The surface this binder covers on peptidyl-tRNA hydrolase from Thermoplasma acidophilum is mostly helical. A strip of alanine, valine, isoleucine and methionine leads to a cluster of aromatic rings, with lysines and arginines around the edges and a tyrosine-bearing loop alongside. The 93-residue minibinder lays its second and third helices across it.

Target sequence: MVKKMVIAVRKDLDMGKGKIAAQVAHAAVTCAIRSMKINRDVFNEWYDEGQRKIVVKVNDLDEIMEIKRMADSMGIVNEIVQDRGYTQVEPGTITCIGLGPDEEEKLDKITGKYKLL

Starting binder: GLRELLRELREAQREAREEVRALVREVGPEDPDAKEYVILFVFVLETIKALLDFSDNDDDDTEDDAMEDADEFIEILRDFREDVREKRREARQ

Folding the sequences together gives this model.
Amino acid sequence: MVKKMVIAVRKDLDMGKGKIAAQVAHAAVTCAIRSMKINRDVFNEWYDEGQRKIVVKVNDLDEIMEIKRMADSMGIVNEIVQDRGYTQVEPGTITCIGLGPDEEEKLDKITGKYKLL
Amino acid sequence: GLRELLRELREAQREAREEVRALVREVGPEDPDAKEYVILFVFVLETIKALLDFSDNDDDDTEDDAMEDADEFIEILRDFREDVREKRREARQ
């Protein structure tokens, strides 16, 4: 079973490339840390398979929250990332959500409809 | 400024590294939890390095991005270090 991690980034915030990279990196690390603690076998399989990460774009906060609701209902590890407010967006702004790592088929049910960043 | 944050980031990395090494010494390198903490630590370090290398190759607003990156990852490394410290305390009981 192929494992992957998906990070969904809001495109309505007009974040620059460096900011997007930082927020995605934050999501990836927090998801990995949590998965090692509570979804250990899946984490290890994902890591051994090459740590595949997919970044998709979503239109707004409502889509982030729908992704979170679906991930929660499916028992998929997920982490919301909020900006600290140093640059470009207001403090506390939700910028992205990380999902997994988990089975590709489970994640595709949530994020397969969104375009790659 | 940025020089001070990067120094603090390197210090947080060293502190987390020592904490993981201490765990490995205490429970042995074959302990499953020790192995997993080593793997996770390497993943975090590789992610930080990749992000900093990306910022260095892009001259637009790189100082502000690097400062935000450093501050965020300092927090992550400190939280990670505390997780390892907690695991060490459990192993000693």

Every structure and binding effect here comes from computation, with nothing measured at the bench. Each candidate makes one or more swaps in the parent, the best design so far.

## Candidate 1: T47W/E68Q/E72Q

Problem: Does T47W/E68Q/E72Q make the binder less effective?

Solution: Yes, it is predicted to be far less effective. On binder helix 2, T47 rests against target A25 and V29. Tryptophan also reaches target A28 and K53, and may be too bulky there. On helix 3, Q68 trades a salt bridge to target K19 for hydrogen bonds, while Q72 bonds to target H26 instead of Q23. No single swap can be blamed.

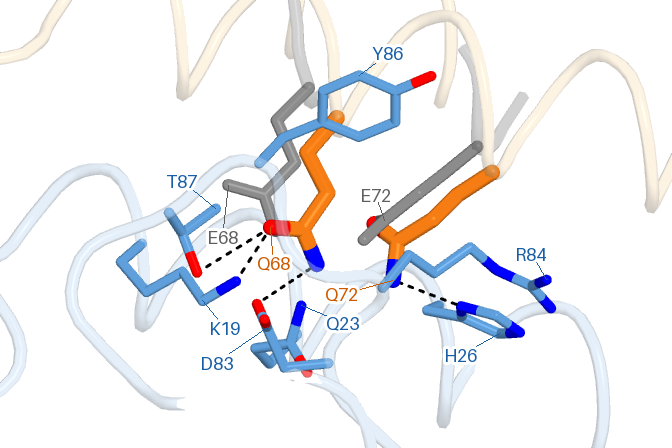
E68Q/E72Q near target K19, Q23 and H26, with old side chains gray, new ones orange and target residues blue. These views use one predicted model apiece and draw its polar contacts as dashes; the text counts only contacts that most of the models share.

## Candidate 2: F43E/E72T

Problem: Is F43E/E72T tolerated without loss of affinity?

Solution: No, predicted affinity falls sharply, and no reliable bound arrangement emerges. In the parent, binder F43 nestles among target V29, A32, W46, Y47 and Q51. Burying a charge in this largely nonpolar pocket is probably costly, though the glutamate that hydrogen-bonds to target Q23 is replaced too.

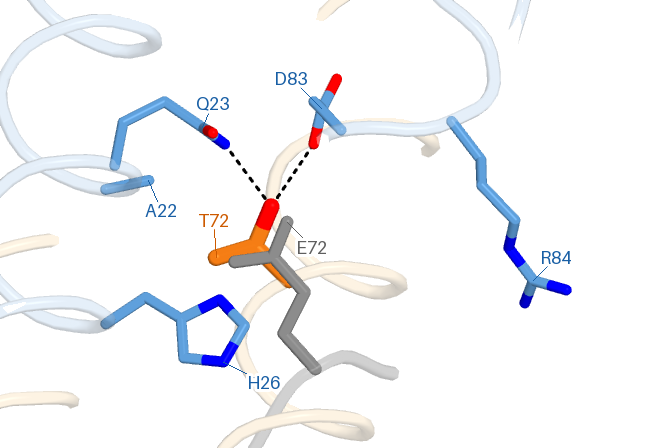
E72T beside target Q23, H26 and R84.

## Candidate 3: F54Q

Problem: How does F54Q compare with the parent?

Solution: It is expected to underperform by a wide margin, and the binder can no longer be placed with confidence. Binder F54, late in helix 2, lies against target K17 and A21. Polar glutamine is presumably a poor partner for an alanine methyl and a lysine's hydrocarbon stem.

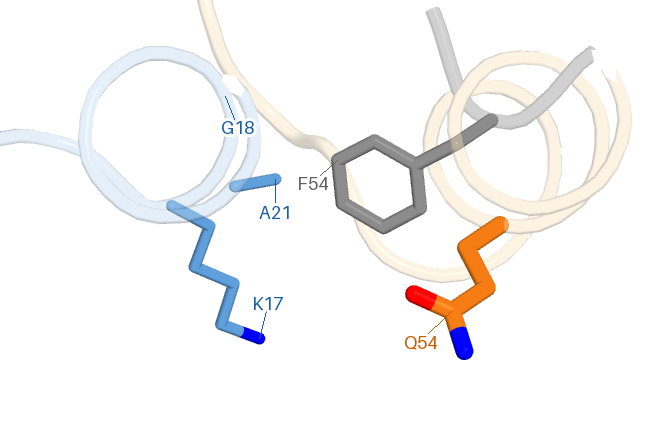
F54Q beside target K17, G18 and A21.

## Candidate 4: D31S/F54L/E68Q

Problem: Does D31S/F54L/E68Q weaken binding?

Solution: No, predicted binding is about equal, and the parent stays. Binder loop position 31 has no lasting target contact either way. L54 only grazes target A21 but, unlike glutamine, keeps the position nonpolar, which may suffice. Q68 gives up the salt bridge to target K19 and hydrogen-bonds to target D83 and the R84 backbone. Binder D65 takes over the bridge, possibly compensating.

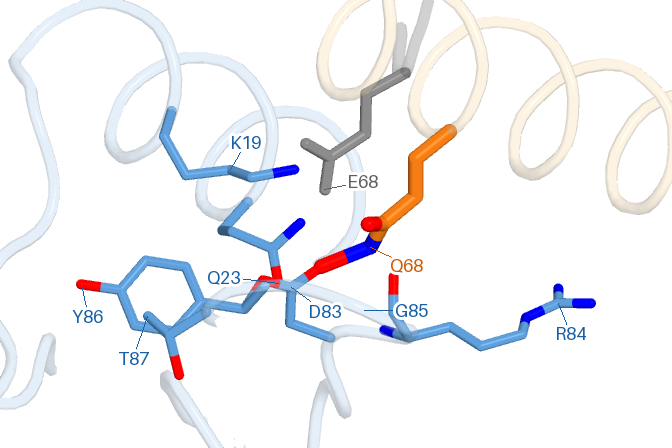
E68Q among target K19, D83 and R84.

## Candidate 5: L40I/V44M/T47I

Problem: Can the binder take L40I/V44M/T47I without losing affinity?

Solution: No, computed affinity drops. All three sit on helix 2. I40 keeps leucine's partners, target A32, I33, M36 and F43. M44 presses more fully on target V29 than valine does, and I47 still meets target A25 and V29. Binder I76 loses touch with that valine, hinting at crowding, but the contacts offer no clear explanation.

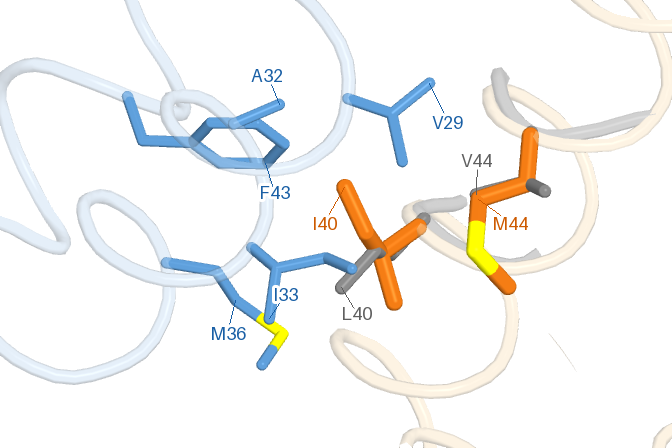
L40I/V44M against target V29, A32, I33, M36 and F43.

## Candidate 6: V42R/D69A

Problem: How does V42R/D69A fare against the parent?

Solution: It is predicted to outperform the parent, and takes its place. Before and after, binder position 42 only brushes target Y47, and position 69 only brushes target A22, so contacts do not account for the gain. One possibility is that removing a carboxylate beside a nonpolar surface lowers the cost of shedding water.

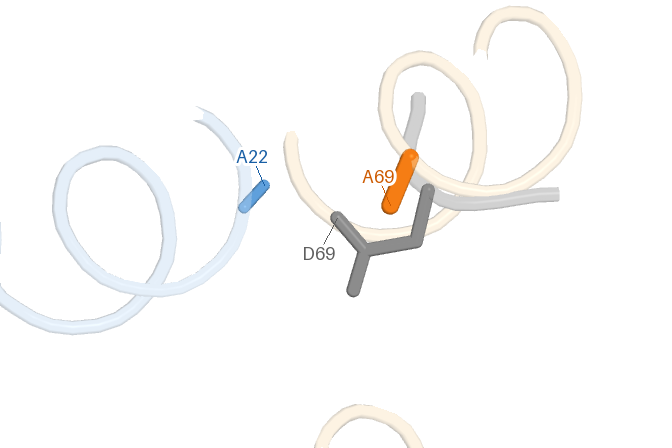
D69A next to target A22.

## Candidate 7: I39F/L51F/M67S

Problem: Does I39F/L51F/M67S leave the binder less effective?

Solution: Yes, modelled binding is much weaker. Binder I39 leans on target F43 and Y47, whereas F39 merely skims the tyrosine. L51F moves its contact from target A21 and A22 to G18 and A21, and binder F54 loses its hold on that alanine. S67 gives up methionine's contact with target Y86. The rings may fit poorly, but the effects cannot be separated.

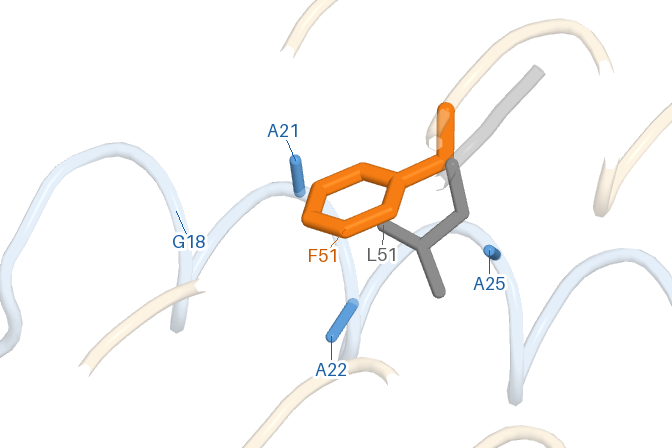
L51F near target G18, A21 and A22.

## Candidate 8: E68W

Problem: Is E68W tolerated with affinity intact?

Solution: No, affinity is expected to fall. Tryptophan spreads over target K19, A22, Q23, Y86 and T87, but cannot replace glutamate's salt bridge to the lysine. Binder M67 also loses target Y86, and binder D71 its bridge to target R84. Extra bulk seems a poor trade for charge pairing at this polar edge.

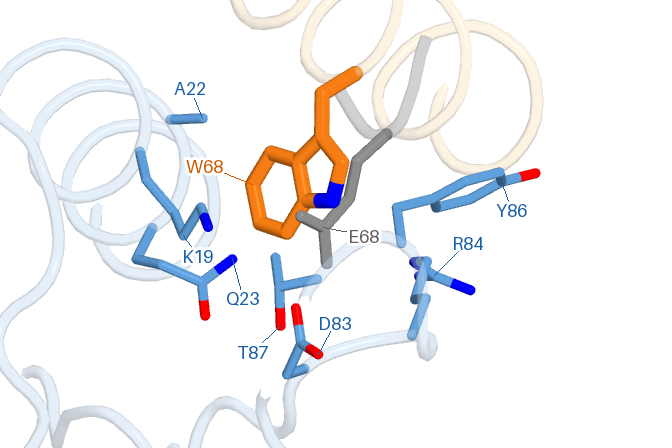
E68W among target K19, Q23, Y86 and T87.

## Candidate 9: I39A/V44I/E72G

Problem: How does I39A/V44I/E72G measure up to the parent?

Solution: It is predicted to bind better, and becomes the new parent. A39 lets go of target F43 but stays against Y47, adding a hydrogen bond from its own backbone. I44 engages target V29 and I33, where valine hardly reaches the former. G72 sheds the hydrogen bond to target Q23 and most of glutamate's packing. Fuller coverage of the nonpolar strip is a plausible cause, though no swap is tested alone.

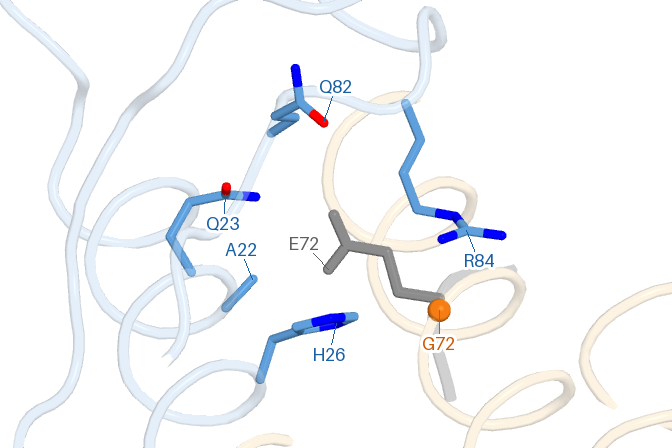
E72G near target Q23, H26 and R84.

## Candidate 10: E36A/R42L/E68D

Problem: Does E36A/R42L/E68D make binding less effective?

Solution: No, it is predicted to be more effective, and all three swaps carry forward. A36 still touches target M36 and R40, despite losing glutamate's salt bridge to that arginine and hydrogen bond to target N44. L42, like arginine, scarcely meets target Y47. The shorter D68 keeps the bridge to target K19 and the contact with Y86. Binder A39 now reaches target F43, so smaller side chains may let helix 2 settle more snugly.

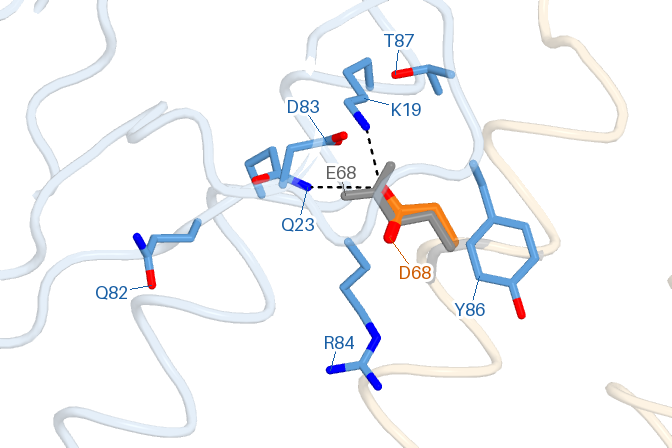
E68D beside target K19, D83 and Y86.

## Candidate 11: F43Q/L51I/D53A

Problem: Is F43Q/L51I/D53A accepted at no cost in affinity?

Solution: No, the predicted loss is large. The ring of binder F43 contacts target A28, V29, A32, W46, Q51 and K53, while glutamine offers just a hydrogen bond to target Q51. I51 retains target A21 and A22 and adds A25, and binder position 53 has no steady partner either way. As in candidate 2, losing the ring is the likeliest cause, though unproven.

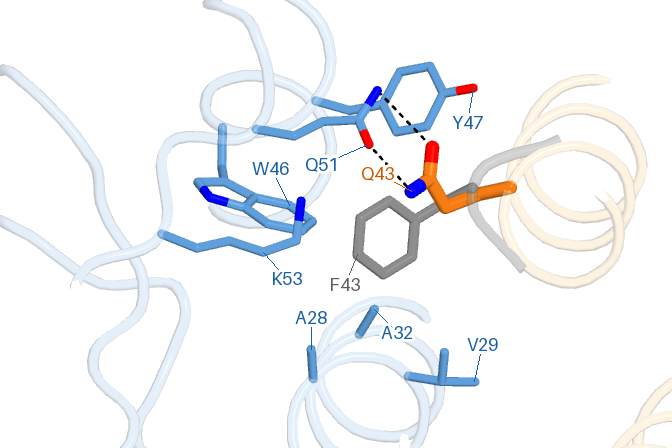
F43Q among target V29, A32, W46 and Q51.

## Candidate 12: A36V/D65Y

Problem: Where does A36V/D65Y stand relative to the parent?

Solution: It is expected to underperform. V36 keeps alanine's partners and adds target F43, which binder A39 then stops touching. On helix 3, Y65 lies on target G18, whereas aspartate lies against K19. Added bulk may unsettle helix 2, or the lysine may miss a nearby negative charge.

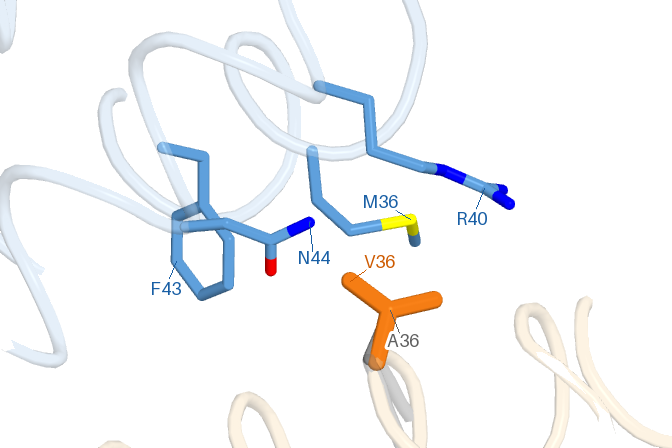
A36V beside target M36, R40 and F43.

## Candidate 13: L40A

Problem: Does L40A render the binder less effective?

Solution: No, it is computed to be slightly more effective, and the swap is kept. Leucine touches target A32, I33, M36 and F43, while alanine retains only M36. However, binder I76 now reaches target T30, and binder F80 reaches target I33. Trimming helix 2 apparently gives helix 3 room to approach.

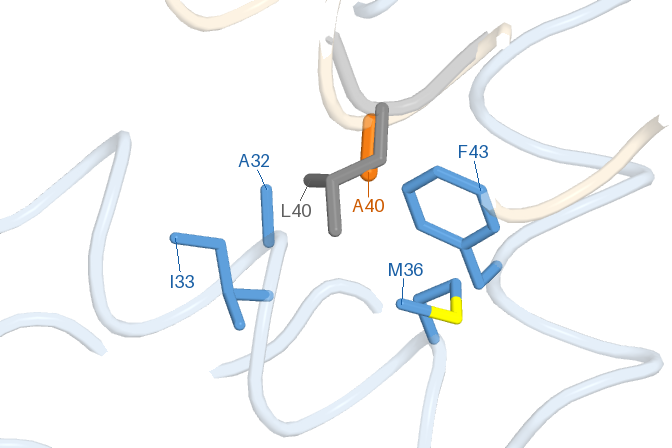
L40A facing target A32, I33, M36 and F43.

## Candidate 14: A39W/A40F/D68N

Problem: Is A39W/A40F/D68N tolerated without loss of affinity?

Solution: No, modelled affinity drops steeply, and the binder shifts on the target. W39 keeps target Y47 but loses target F43, and F40 moves from target M36 to V29, A32 and I33. Binder F43 loses target A28 and A32, perhaps displaced by the new rings. Neutral N68 also forfeits the salt bridge to target K19, so the blame may be shared.

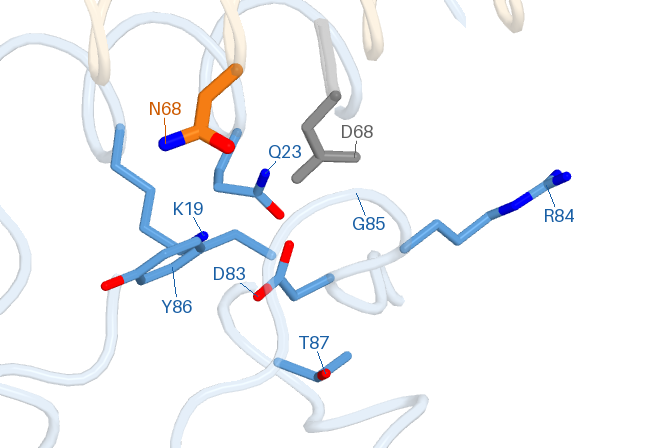
D68N near target K19, R84 and Y86.

## What this target wants

The best design is candidate 13, predicted to bind far better than the start. It carries E36A/I39A/L40A/V42L/V44I/E68D/D69A/E72G.

Final binder: GLRELLRELREAQREAREEVRALVREVGPEDPDAKAYVAAFLFILETIKALLDFSDNDDDDTEDDAMDAADGFIEILRDFREDVREKRREARQ

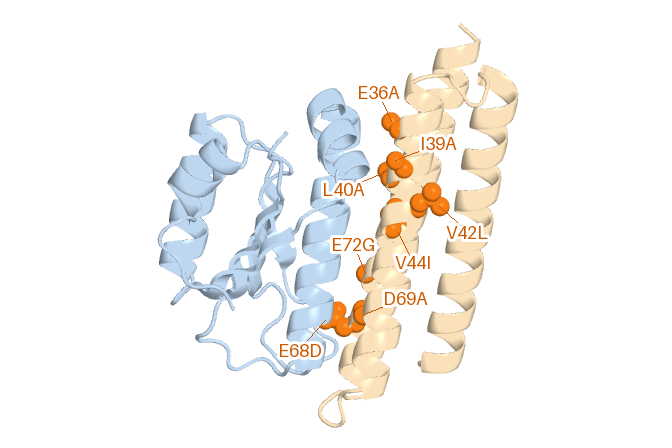
The final complex, with the target pale blue, the binder pale orange and side chains that differ from the start as orange spheres.

The predictions favor a largely nonpolar face on helix 2. It needs phenylalanine at binder position 43, in the pocket by target W46, and a hydrophobic residue at 54. Between them, modestly sized I44, T47 and L51 cover the target's strip from A21 to I33, joined by binder F73, I76 and F80. Alanine is favored at binder positions 36, 39 and 40, and small residues at 69 and 72, although only the slight gain at 40 is isolated.

Around the rim, the favored design pairs acids with the target's bases: binder D33 with target R40, binder D68 with target K19, binder D71 and E75 with target R84, and binder D83 with target K37.

The predictions argue against polar residues at binder positions 43 and 54, and against tryptophan at 68. New aromatic rings at 39, 40, 47, 51 and 65 are suspect too, since each appears only in a losing combination. On this surface, a side chain that touches more of the target can cost its neighbors their own contacts.